The surface that the binder came to cover on Cas2, a CRISPR-associated endoribonuclease from Campylobacter, consisted of β-strands rich in aliphatic and aromatic residues, a neighboring helix and several lysine-bearing loops. The binder was a 68-residue minibinder whose starting sequence could not be placed reliably on the target. All structures and outcomes here were computed predictions, and none came from an experiment.

Target sequence: MKNYNYAYVFYDISDKESEAGKRRVTKVFKLCKKYFLHHQKSVFKGEITPANFIKFKSAIEKLIDKNIDVITVLRLIRKDDVDEISIGGLDFVKNEMFL

Starting binder: MRIDREALREAARALVARARAAGFTELELSFIFGEPDPEDRADIDAVVREILAELEREHPSLRRLFRR

This is the structural model for those sequences.
């Protein structure tokens, strides 16, 4: 049985309708794709080593606006055989709020 | 500092609830901010501490909740 460092990454760029916000969203999305699998819209997930997480964190801190952006990361210290259940597009967010 | 504390709390609750529904009992919750000004650091730390304490009370079956 293996223990992996697994993470869910949820990002919220507060001014994503502005030109500066749109540019940050694009850069954050590309960075997240480099390290994780895209789950839906603003959510990424996957296995990540501690060393790679440090690199990811350092890179994303330089991309986001310190006053209005925040990235929330849930890291799992073990991986269960339950991968997760996705039920349609927008249902992911609603299901998380009810679970 | 302009971070919406209620939005942060809500996002953290949703993520923890999802992990608990999947059966996890040991979690690490991290918040990544840009380069915070030194004057904001204490406020950020206080908000994170409050959120973690609330989550631990809301999820008594959670054996550990770590901050990073």

Each design was made from, and compared with, the best one so far, called the working design.

## Design 1: A17R

A17R, in the binder's first helix, was predicted to be unfavorable for binding. It replaced a small side chain with a long, positive one, but neither version docked reliably enough for contacts to explain the result.

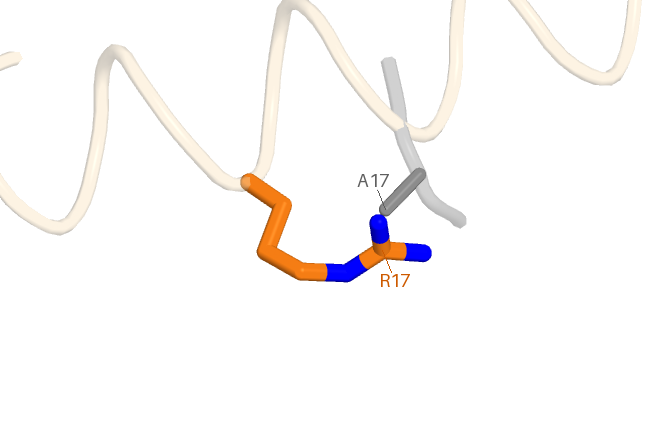
A17R, with the old binder overlaid on the new pose, the old side chain gray and the new orange; target residues, blue in close-ups, were too distant to draw. In every panel, a dashed line is a polar contact in that particular model; the text follows the consensus of the predictions, so the two can differ.

## Design 2: R18P

The predicted change in binding for R18P was a decrease. No trustworthy contacts were available, but proline lacks the backbone NH that helical hydrogen bonds require and may have disturbed the first helix.

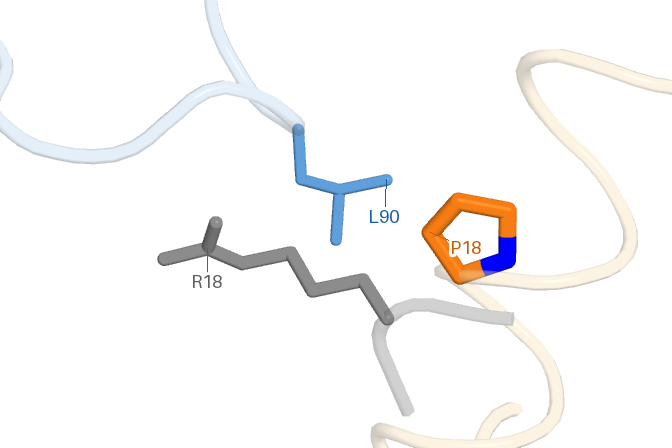
R18P near target L90, with the old binder overlaid on the new pose.

## Design 3: E28W

With E28W, the binder underperformed the working design in the prediction. A bulky aromatic ring replaced an acid on the binder's strand, and placement on the target stayed too uncertain to show why this hurt.

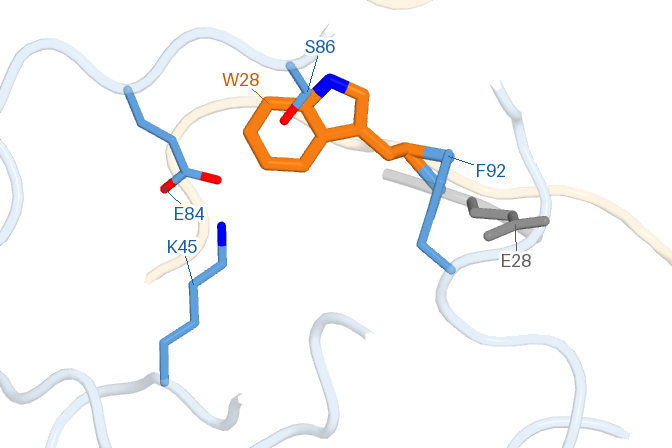
E28W near target K45, E84, S86 and F92, overlaid on the new pose.

## Design 4: L27S

L27S was computed to destabilize the complex. Serine removed hydrophobic bulk from the strand, although without a dependable binding position no particular contact could be blamed.

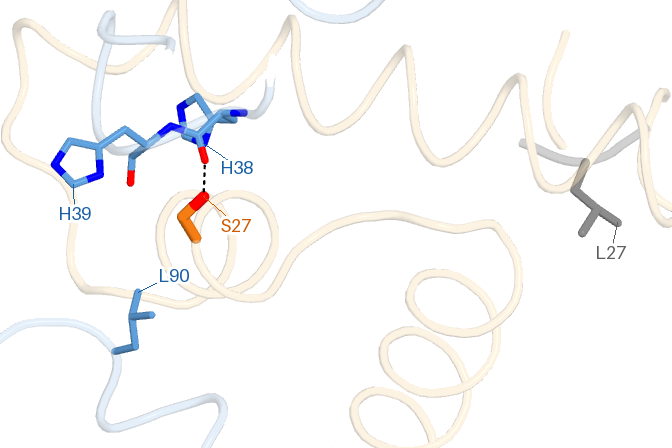
L27S near target H38, H39 and L90, overlaid on the new pose.

## Design 5: L8K

L8K brought predicted binding down. It put a charge at a hydrophobic position in the first helix, again with no reliable contacts to interpret. The starting sequence remained the working design.

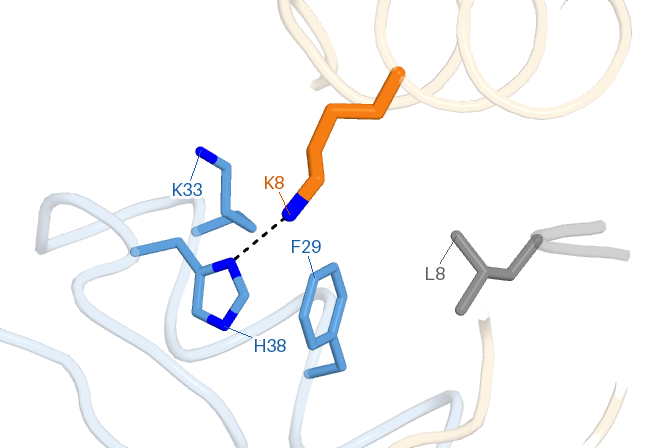
L8K near target F29, K33 and H38, overlaid on the new pose.

## Design 6: E35D

E35D was predicted to be favorable for binding and was carried forward. The binder now adopted a well-defined position, its strand hydrogen-bonded alongside a target strand. In a binder loop, D35 kept the negative charge on a shorter side chain and only grazed target K66, too little contact to explain the gain.

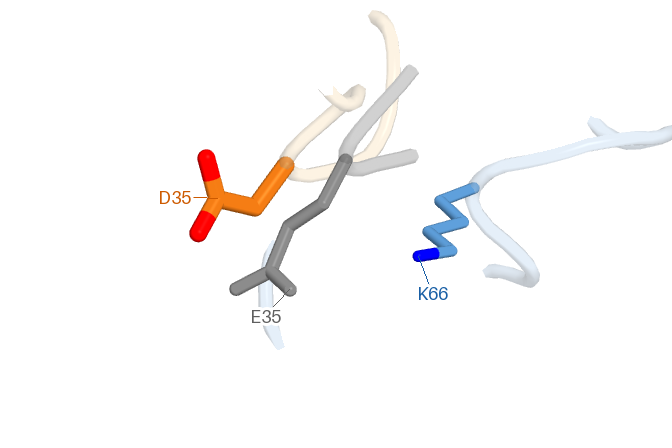
E35D beside target K66.

## Design 7: L29Q, S30Y and I32V

For L29Q, S30Y and I32V together, the computed change in binding was a large decrease. On the binder's strand, L29 had brushed target T72, V73 and L74, while S30 and I32 had made backbone hydrogen bonds to target V73 and I71, respectively. Binder I32 had also nestled among target K57, I60, E61, I71 and V73. The variant no longer docked convincingly. Added polarity, added bulk or lost packing could each have upset the strand pairing.

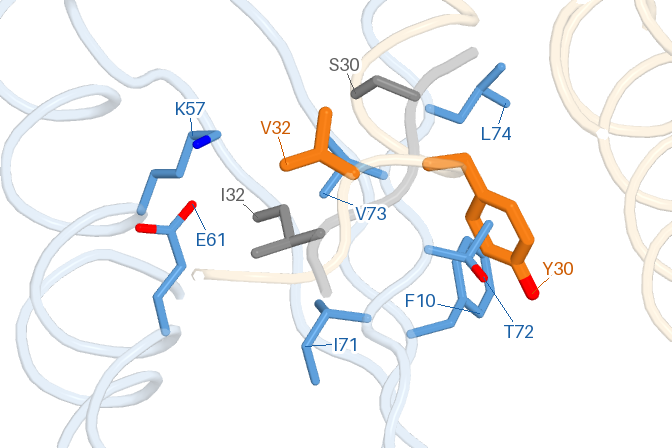
I32V and S30Y overlaid on the earlier pose, near target K57, E61, I71 and V73.

## Design 8: L27G

The binder carrying L27G was predicted to fall far short of the working design. Binder L27 had rested against target L74, and with glycine the binding position became uncertain. Glycine offers no side chain and makes strands more flexible, and both effects probably mattered.

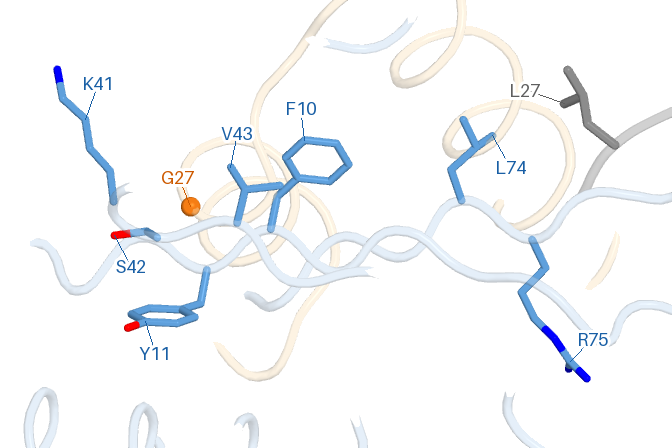
L27G overlaid on the earlier pose, near target F10, V43, L74 and R75.

## Design 9: E28L

E28L greatly destabilized the modelled complex. Binder E28 had lain against target Y4 and held target R75 through both a backbone hydrogen bond and a salt bridge. Leucine cannot pair with a charge, and the variant had no reliable placement. Since tryptophan also lost here, the acid itself seemed important.

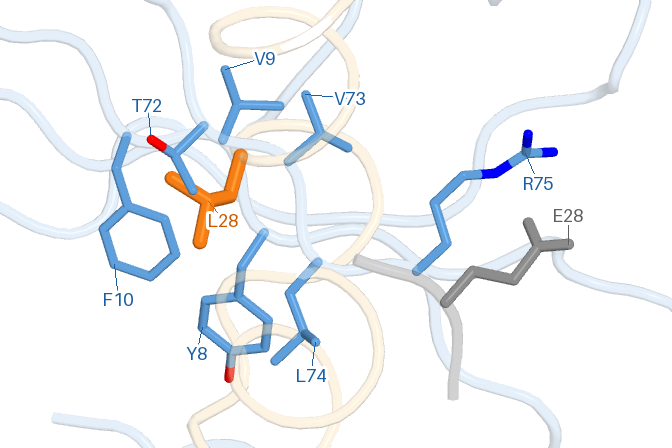
E28L overlaid on the earlier pose, near target V73, L74 and R75.

## Design 10: L15Y

L15Y sent predicted binding sharply down. Binder L15, in the first helix, had pressed against target T72, whereas the variant lacked a settled position. The larger, stiffer tyrosine may not have fitted between helix and target.

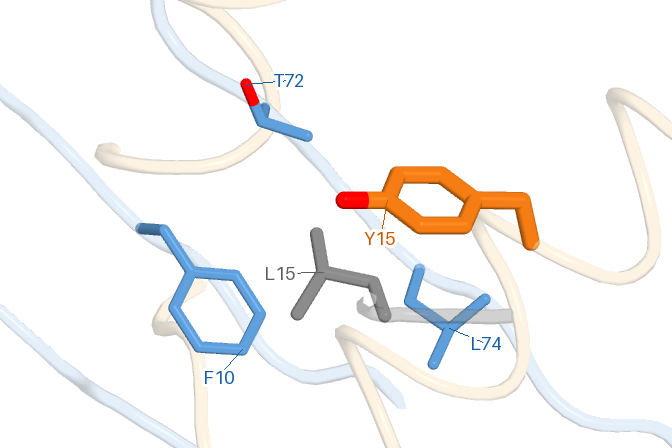
L15Y overlaid on the earlier pose, near target F10, T72 and L74.

## Design 11: A11H

A11H was favorable for predicted binding and joined the working design. Alanine had made no consistent contact from the first helix, but histidine reached target F10, T72 and F98, plausibly filling a gap with a ring suited to aromatic neighbors. Binder R2 and I3 also gained backbone hydrogen bonds to target N67, while binder F24 lost contact with target R78.

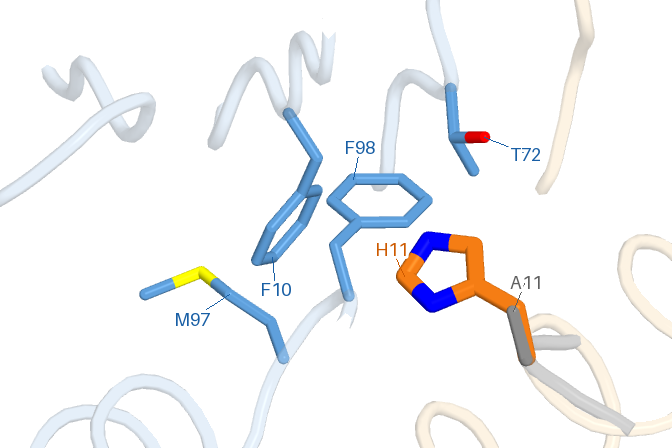
A11H near target F10, T72, M97 and F98, overlaid on the new pose.

## Design 12: A22E

The predicted change in binding for A22E was an increase, and the mutation was kept. In the loop after the first helix, alanine had touched target G89. Glutamate instead met target L90 and formed a hydrogen bond involving backbone with target K79, while binder G23 gained a backbone bond to target D80. Better anchoring of this loop may have helped. Elsewhere, binder H11 and F24 picked up target L99 and Y4, while binder E28 and I32 lost their packing against target Y4 and V73.

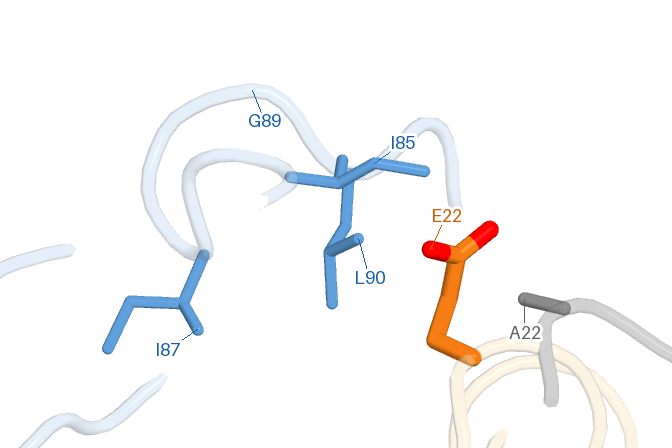
A22E near target I85, I87, G89 and L90.

## Design 13: L27G, P36L and A46R

With L27G, P36L and A46R, the binder was computed to underperform the working design by a wide margin. Binder L27 had contacted target L74 and L76, loop residue P36 had skimmed target K66, and A46 in the second helix had no lasting partner. The variant could not be placed reliably. L27G was a likely contributor, given its earlier result, but this combination could not apportion the loss.

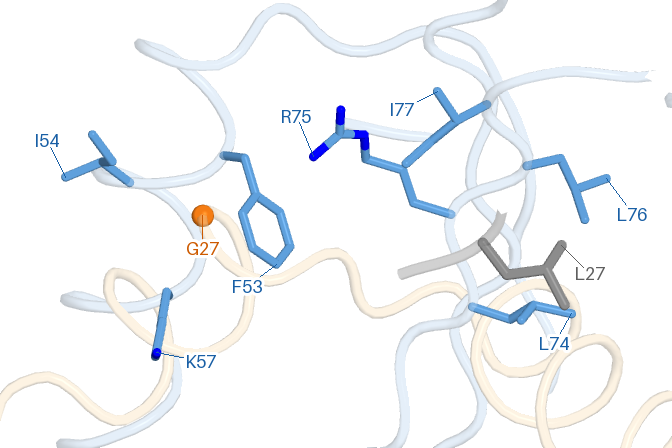
L27G overlaid on the earlier pose, near target L74, R75, L76 and I77.

## Design 14: P36L

P36L alone was predicted to destabilize the complex. Leucine lost proline's light contact with target K66, and neighboring binder D37 lost its salt bridge to that lysine. Proline's rigidity may have held the loop in a useful shape. Binder I3 and H11 also parted from target N67 and L99, respectively.

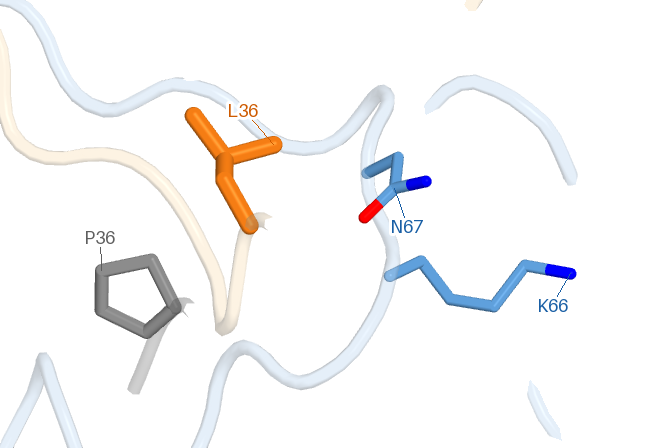
P36L near target K66 and N67.

## Design 15: L27G

L27G alone, now on the updated working design, drove predicted binding far down. Packing against target L74 and L76 vanished and the binder shifted, separating its I3 from target N67 and I68 and its H11 from target L99. With serine also losing here, position 27 appeared to need hydrophobic bulk.

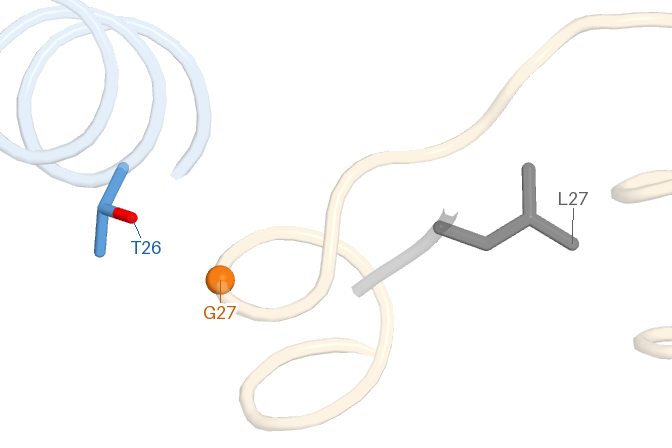
L27G near target T26, with the old binder overlaid on the new pose.

## Design 16: A7K

A7K was predicted to be strongly unfavorable for binding. This first-helix alanine had sat against target L99, whereas lysine formed a salt bridge with target D12. The binder moved, bringing its R18, E26 and E28 to target Y8, K2 and Y4, respectively, but pulling its I3 from target N67 and I68 and its L15 from target F92. The new charge pairs apparently did not repay the cost of rearranging.

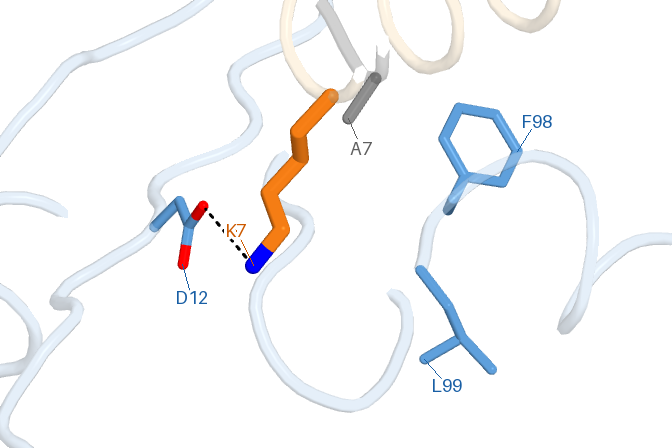
A7K near target D12, F98 and L99.

## Design 17: R13E

For R13E, the computed change in binding was a decrease. Neither side chain made steady contact with the target, yet binder I3 lost target N67 and I68, and binder H11 lost target L99. Reversing a charge on the first helix may have acted indirectly, but the contacts did not show how.

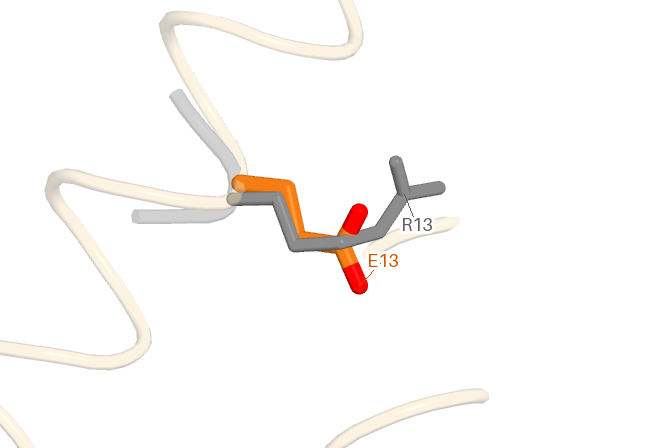
R13E, with no target residue near enough to draw.

## Design 18: A7K, V48T and L52I

With A7K, V48T and L52I, the binder was predicted to outperform the working design, and all three were kept. Binder position 7 again traded target L99 for a salt bridge to target D12. As the binder shifted, its H11 gained target D12 and its L15 gained target Y8 and T72, although its I3 lost target N67 and I68 and its H11 lost target L99.

Positions 48 and 52, in the binder's second helix, had no steady target contact before or after. Because A7K alone had fared so poorly, one or both substitutions may have adjusted the binder's internal packing to suit the lysine. No single mutation could be credited.

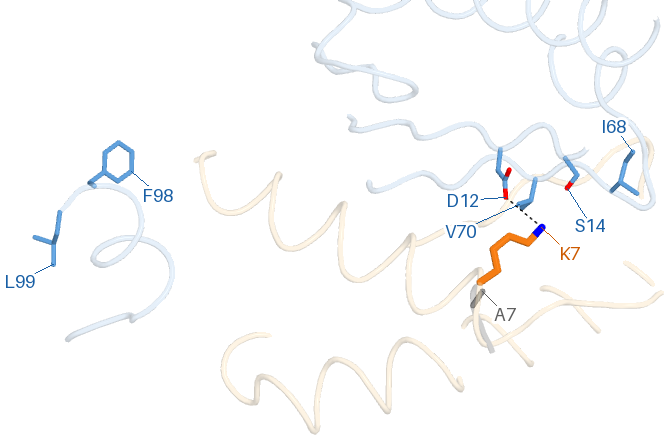
A7K near target D12, S14, I68, V70, F98 and L99.

## The resulting binder

Design 18 was the best overall and was predicted to bind far better than the start. It carried A7K, A11H, A22E, E35D, V48T and L52I.

Final binder: MRIDREKLREHARALVARARAEGFTELELSFIFGDPDPEDRADIDAVTREIIAELEREHPSLRRLFRR

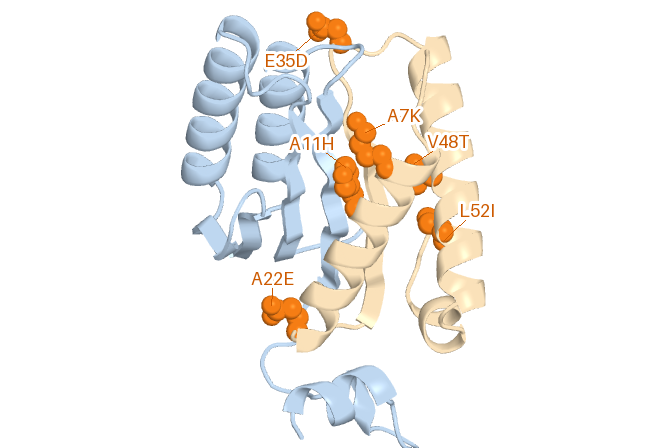
The final complex, with the target pale blue, the binder pale orange and side chains that differ from the start as orange spheres.

The predictions favored a binder strand, residues 25 to 32, whose backbone paired with target I71, V73, R75 and I77. Its preferred side chains were a leucine at 27 against target L74 and L76 and an acid at 28 for target R75. An isoleucine at 32, never varied alone, lay between the target's strand and helix.

On the binder's first helix, they favored histidine at 11 and leucine at 15 over target F10 and T72. Acidic binder residues suited the positive rim: in the final complex, E22 paired with target K45 and R78, and D37 and D40 with target K66. The binder loop preceding D37 did best with aspartate at 35 and proline at 36.

The predictions argued against shrinking binder position 27, removing the acid at 28, placing tyrosine at 15 or introducing proline at 18. New charges on the first helix also called for caution: they lost at 8, 13 and 17, and lysine at 7, despite its salt bridge to target D12, was favored only alongside the two second-helix mutations.